The starting design is an antibody Fv modelled against a DUF6894 domain-containing protein from Bradyrhizobium. All structures and binding effects described here are computed, not measured.

Target sequence: MATRYYFDIRNGEELYADRQGIELRDEETAAHEAMQSLLSMANDNPPLDKHNSLAFEVRTDQGPLFQVSLNRGITRR

Starting design: VH: EVQLVESGGGLVQPGGSLRLSCAASGFSIFFAGMNWVRQAPGKGLEWVSWITAFNGDTYYADSVKGRFTISRDNAKNSLSLQMNSLRDEDTAVYYCAKDMYSEIYRAMDVWGQGTTVTVSS VL: DIQMTQSPSSVSASVGDRVTITCRASQGISNYLAWYQQKPGKAPKFLIYAASKLASGVPSRFSGSGSGTDFTLTISSLQPEDFATYYCLQSYSNLLTFGGGTKVEIK

Binder residues carry H: for the heavy chain or L: for the light chain, and unprefixed residues belong to the target. Numbering is sequential along each chain.

The heavy chain dominates the starting interface. In CDR-H1, H:Phe30 rests on target Gly21 and Ile22, and H:Phe31 on Phe7, Glu33 and Ser37. In CDR-H2, H:Phe54 covers the strand residues Phe7, Ile9 and Phe56, while H:Asn55 and H:Asp57 meet the loop around Arg19. CDR-H3 lies against the helical residues Ser40, Met41 and Asp44. Each step is made on the running best and compared with it.

What does H:p.Tyr105Glu do in CDR-H3?

Prediction: The variant ranks about the same, so the starting design stays. H:Tyr105 only grazes target Asp44, Asn45 and Pro46, and glutamate makes no lasting contact. In this pose the position seems too peripheral for the exchange of a ring for an acid to matter.

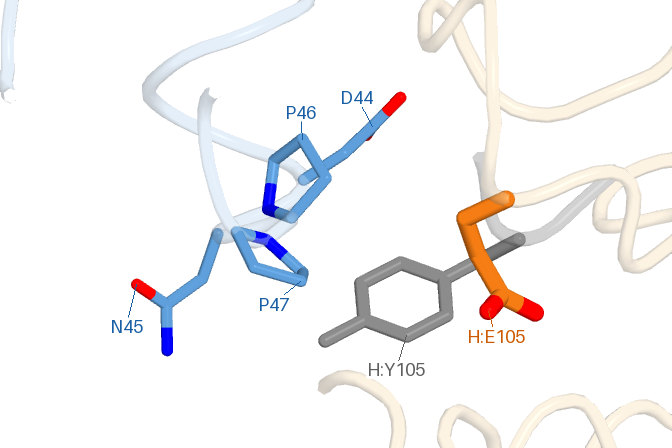
H:p.Tyr105Glu near Asp44, Asn45, Pro46 and Pro47, with the old side chain gray, the new one orange and target residues blue. Dashes in these pictures mark polar contacts in a single prediction; some don't hold up in repeat predictions, and the text doesn't count them.

How does H:p.Ser28Arg fare in CDR-H1?

Prediction: It comes out ahead and becomes the running best. Serine just skims target Ile22 and Glu33, whereas arginine lies against Glu33 and forms a salt bridge with it. H:Tyr101 also gains packing against Asp44. A long, positive side chain probably helps by reaching an acid that serine is too short to engage.

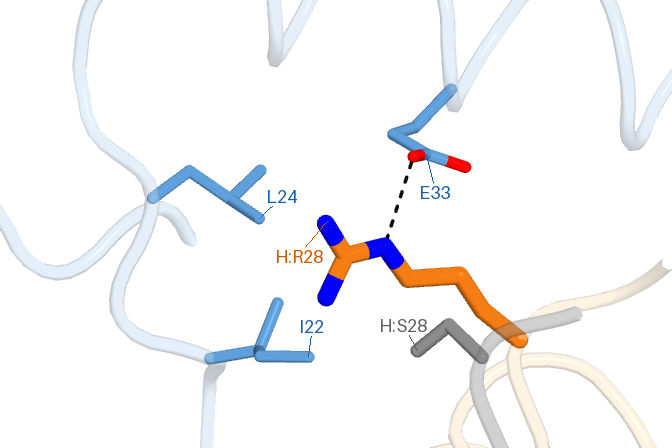
H:p.Ser28Arg with target Ile22, Leu24 and Glu33.

What follows from H:p.Asn55Arg in CDR-H2?

Prediction: The design ranks far worse, and the change is dropped. Asparagine hydrogen-bonds to the backbone of target Ala17 and Arg19. With arginine, the binder cannot be placed reliably. A compact amide may fit this loop in a way that a long, charged side chain cannot.

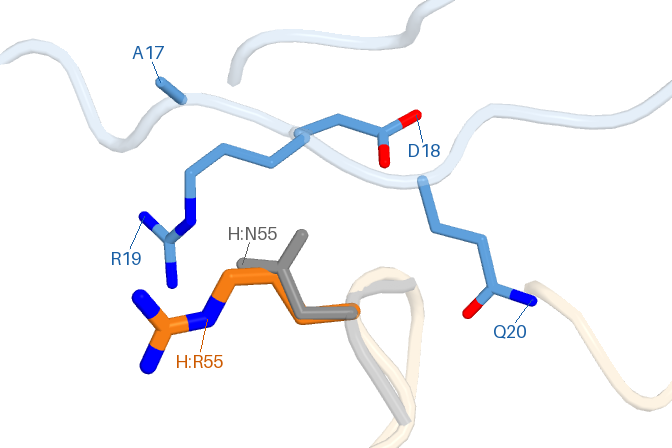
H:p.Asn55Arg laid onto the earlier pose, beside target Ala17 through Gln20.

What is the effect of L:p.Lys53Arg in CDR-L2?

Prediction: This change is expected to enhance affinity and is carried forward. Lysine has no stable partner on the target, but arginine rests against Pro46. A salt bridge between H:Asp57 and Arg19, present at the start but absent from the previous running best, also returns. Since the charge is unchanged, the benefit may come from arginine's reach and flat guanidinium group.

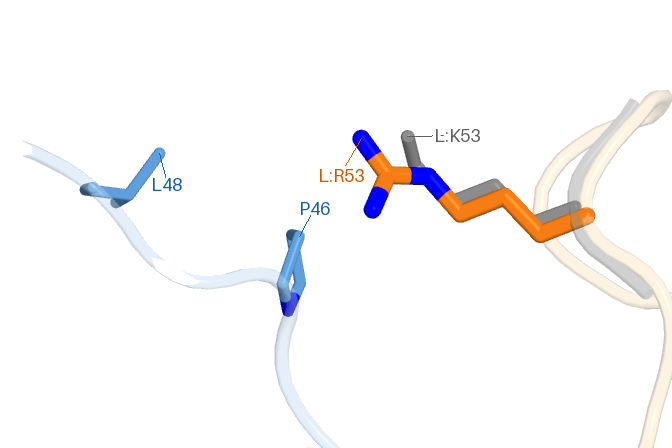
L:p.Lys53Arg with target Pro46 and Leu48.

Where does H:p.Phe30Trp in CDR-H1 leave the design?

Prediction: It falls far behind, and phenylalanine stays. H:Phe30 sits against target Gly21 and Ile22, while the tryptophan variant has no dependable pose. Glycine lets a ring come close to the backbone, so there may be little room for the larger indole.

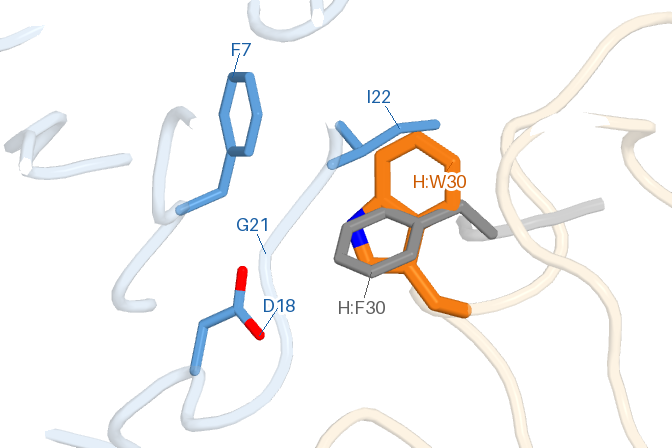
H:p.Phe30Trp beside target Phe7, Asp18, Gly21 and Ile22.

What happens with H:p.Asn55Thr in CDR-H2?

Prediction: Threonine is expected to reduce affinity sharply and is not kept. The variant's placement is too uncertain to read. Although polar, threonine is short and branched, and probably cannot reproduce asparagine's bonds to the target's Ala17 and Arg19 backbone.

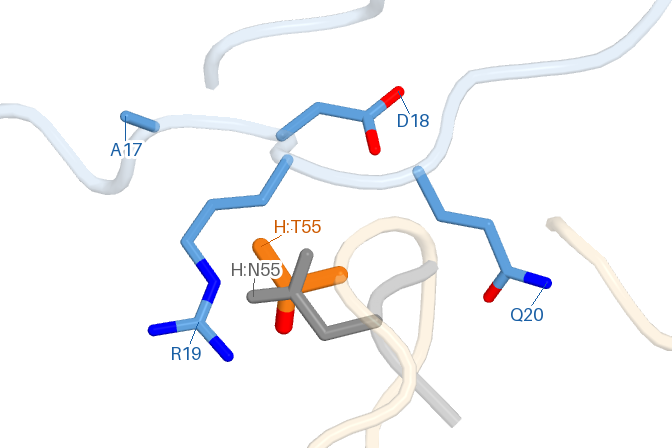
H:p.Asn55Thr beside target Ala17 through Gln20.

How do the CDR-H3 changes H:p.Tyr101Arg/H:p.Ser102Glu perform?

Prediction: The pair ranks worse and is set aside. Beforehand, H:Tyr101 lies on target Ser40, Met41 and Asp44, and H:Ser102 bonds to Asn45. The pose then shifts. H:Arg101 forms a salt bridge with Glu33 and bonds to Ser37, while H:Arg28 loses its hold on Glu33. H:Glu102 sits against Asp44. Repulsion between these acids may contribute, though the step does not separate the two changes.

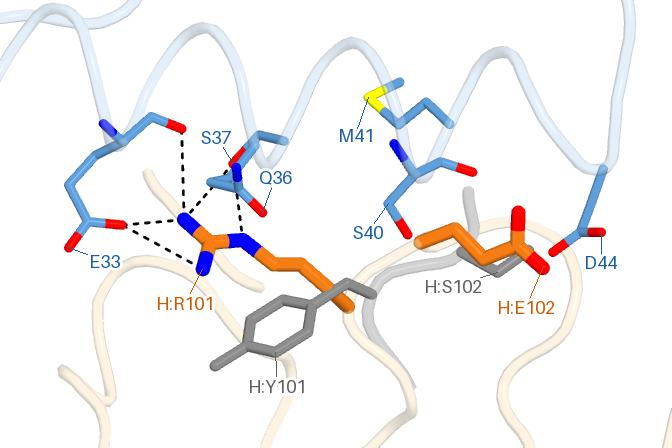
H:p.Tyr101Arg/H:p.Ser102Glu near target Glu33, Ser37, Ser40 and Asp44, with the old binder laid onto the new pose.

What comes of H:p.Tyr101Arg/L:p.Tyr32Pro, in CDR-H3 and CDR-L1?

Prediction: The combination comes out ahead, and both changes join the running best. The contacts of H:Tyr101 around target Met41 and Asp44 give way to an arginine that forms a salt bridge with Glu33, leans on Gln36, and hydrogen-bonds to Ser37 and the Glu33 backbone. Its own backbone bonds to Ser40. H:Glu103 now meets Met41, H:Tyr105 meets Asp44, and H:Asp109 no longer sits near that like charge. Neither residue at L:32 contacts the target steadily. The arginine network is a plausible explanation, but proline may contribute indirectly.

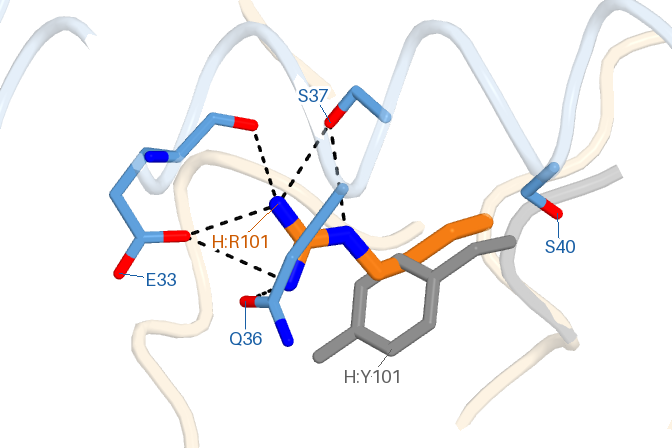
H:p.Tyr101Arg near target Glu33, Gln36, Ser37 and Ser40, with the old binder laid onto the new pose.

What does H:p.Arg101Ile do in CDR-H3?

Prediction: It ranks far worse, so arginine is retained. Isoleucine settles on target Ser40 and Met41, much as tyrosine does. The position's links to Glu33, Gln36 and Ser37 disappear, as does the packing of H:Glu103 on Met41 and H:Tyr105 on Asp44. This suggests that the helical surface rewards arginine's charge and hydrogen bonds over hydrophobic contact.

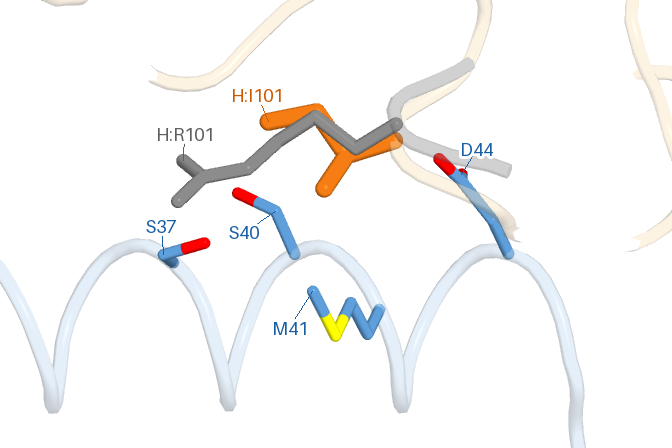
H:p.Arg101Ile near target Ser37, Ser40, Met41 and Asp44, with the old binder laid onto the new pose.

How does the design respond to H:p.Ser102Ala in CDR-H3?

Prediction: It comes out behind, and serine stays. H:Ser102 hydrogen-bonds to target Asp44 in the running best, whereas alanine holds no steady contact, and H:Glu103 also slips off Met41. The hydroxyl probably helps to seat the loop against the helix.

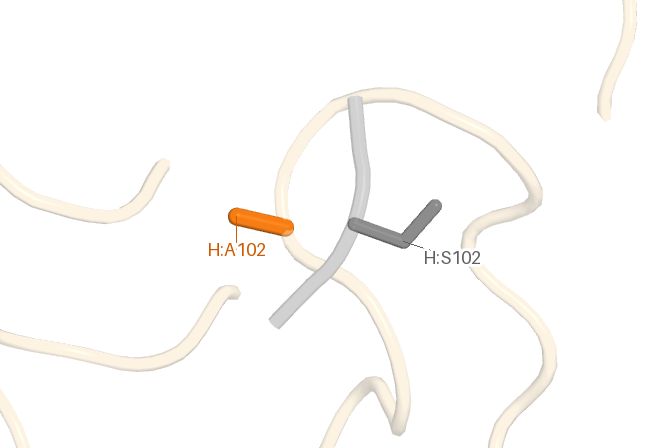
H:p.Ser102Ala with the old binder laid onto the new pose and no target residue near enough to draw.

What is the outcome of H:p.Asn55Leu in CDR-H2?

Prediction: Leucine is expected to reduce affinity greatly and is discarded. It touches target Ile9, Tyr16 and Asp18 but gives up the bonds to the Ala17 and Arg19 backbone. H:Arg28 also loses its salt bridge with Glu33. Leucine resembles asparagine in shape but has no polar tip, which suggests that packing cannot replace those hydrogen bonds.

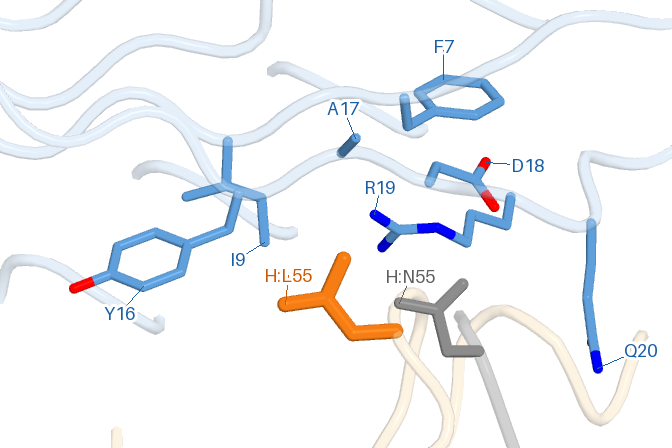
H:p.Asn55Leu with target Phe7, Ile9 and Tyr16 through Gln20.

How does H:p.Ser102Arg in CDR-H3 compare?

Prediction: It ranks worse, leaving the running best unchanged. In place of serine's hydrogen bond to target Asp44, arginine makes a salt bridge with that residue, bonds to Ser40 and touches Met41. These contacts look favorable and do not explain the result.

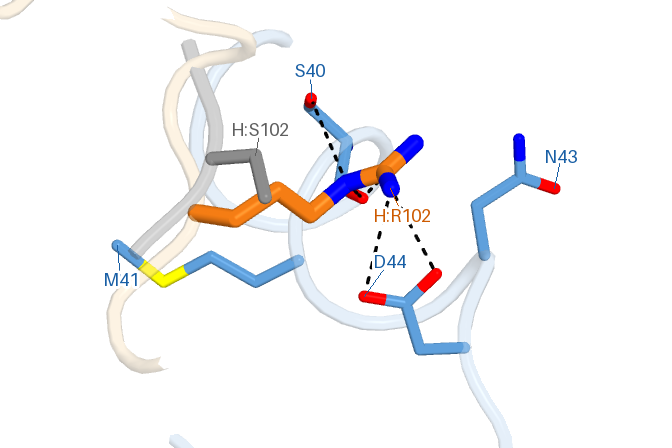
H:p.Ser102Arg with target Ser40, Met41, Asn43 and Asp44.

What does H:p.Phe31Thr do in CDR-H1?

Prediction: The variant lands far behind and is not carried forward. The phenylalanine ring spans target Phe7, Ile22 and Glu33. No trustworthy pose emerges with threonine, whose small, polar side chain probably cannot cover this largely hydrophobic patch.

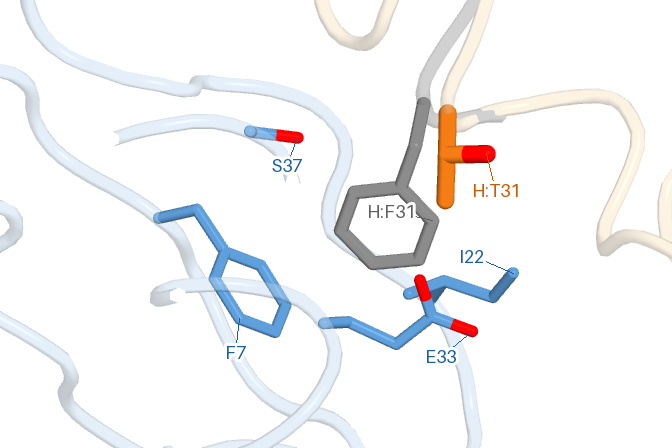
H:p.Phe31Thr laid onto the earlier pose, beside target Phe7, Ile22, Glu33 and Ser37.

What happens when CDR-H1 takes H:p.Arg28Glu?

Prediction: The charge reversal is expected to reduce affinity, so arginine remains. H:Arg28 rests on target Leu24 and pairs with Glu33, while glutamate only brushes Ile22 and Glu33. The backbone bond from H:Arg101 to Ser40 is lost as well. The variant probably falls behind because an acid cannot form the salt bridge with Glu33.

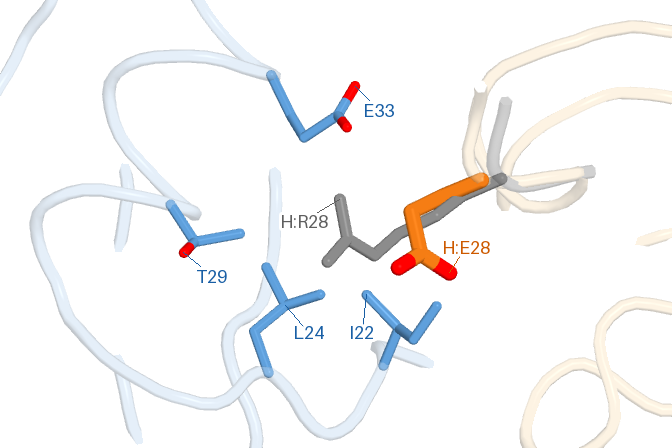
H:p.Arg28Glu with target Ile22, Leu24, Thr29 and Glu33.

How does H:p.Arg28Tyr/H:p.Phe30Lys in CDR-H1 turn out?

Prediction: It ranks far worse, and neither change is kept. The pair removes both a charge that meets target Glu33 and the ring over Gln20, Gly21 and Ile22. The variant cannot be positioned with confidence, and the loss cannot be assigned to either change alone.

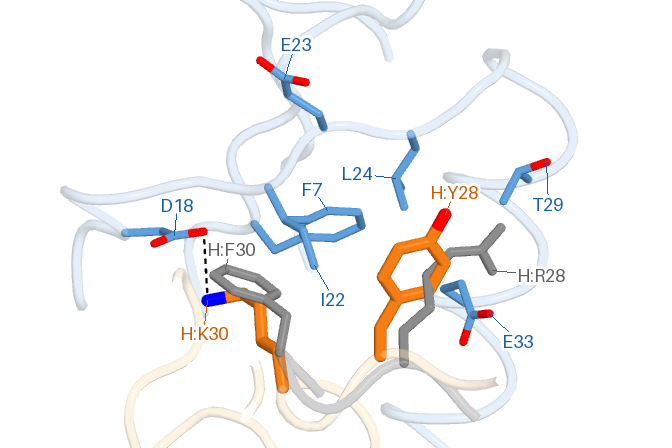
H:p.Arg28Tyr/H:p.Phe30Lys near target Phe7, Asp18, Ile22, Leu24 and Glu33.

The best design overall carries H:p.Ser28Arg/H:p.Tyr101Arg/L:p.Tyr32Pro/L:p.Lys53Arg. It ranks far better than the start, with moderate confidence in its predicted interface.

Final design: VH: EVQLVESGGGLVQPGGSLRLSCAASGFRIFFAGMNWVRQAPGKGLEWVSWITAFNGDTYYADSVKGRFTISRDNAKNSLSLQMNSLRDEDTAVYYCAKDMRSEIYRAMDVWGQGTTVTVSS VL: DIQMTQSPSSVSASVGDRVTITCRASQGISNPLAWYQQKPGKAPKFLIYAASRLASGVPSRFSGSGSGTDFTLTISSLQPEDFATYYCLQSYSNLLTFGGGTKVEIK

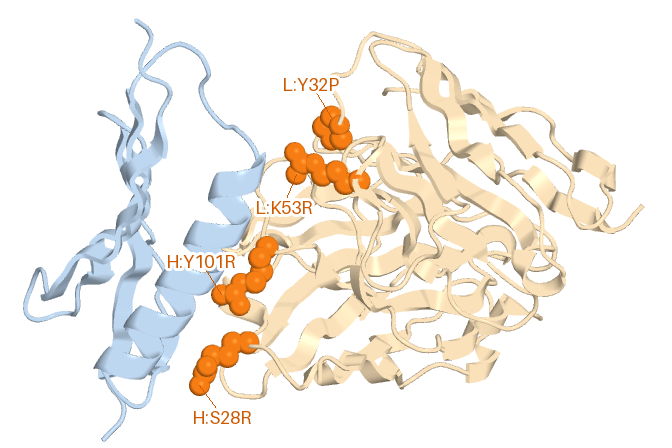
The final complex, with the target pale blue, the binder pale orange and side chains that differ from the start as orange spheres.

What does this target want from a binder?

The predictions favor phenylalanines at H:30 and H:31, over the patch around target Phe7, Gly21 and Ile22. They also favor asparagine at H:55 to bond to the loop backbone, arginines at H:28 and H:101 to engage Glu33, and a small hydroxyl at H:102 for Asp44. H:Phe54 covers Phe7, Ile9 and Phe56, though no step varies it. Arginine is preferred to lysine at L:53, while the separate value of L:Pro32 is unknown.

The predictions disfavor a larger ring at H:30, a small polar residue at H:31, an acid at H:28, isoleucine at H:101, and every replacement tried at H:55 or H:102, even those that add contacts.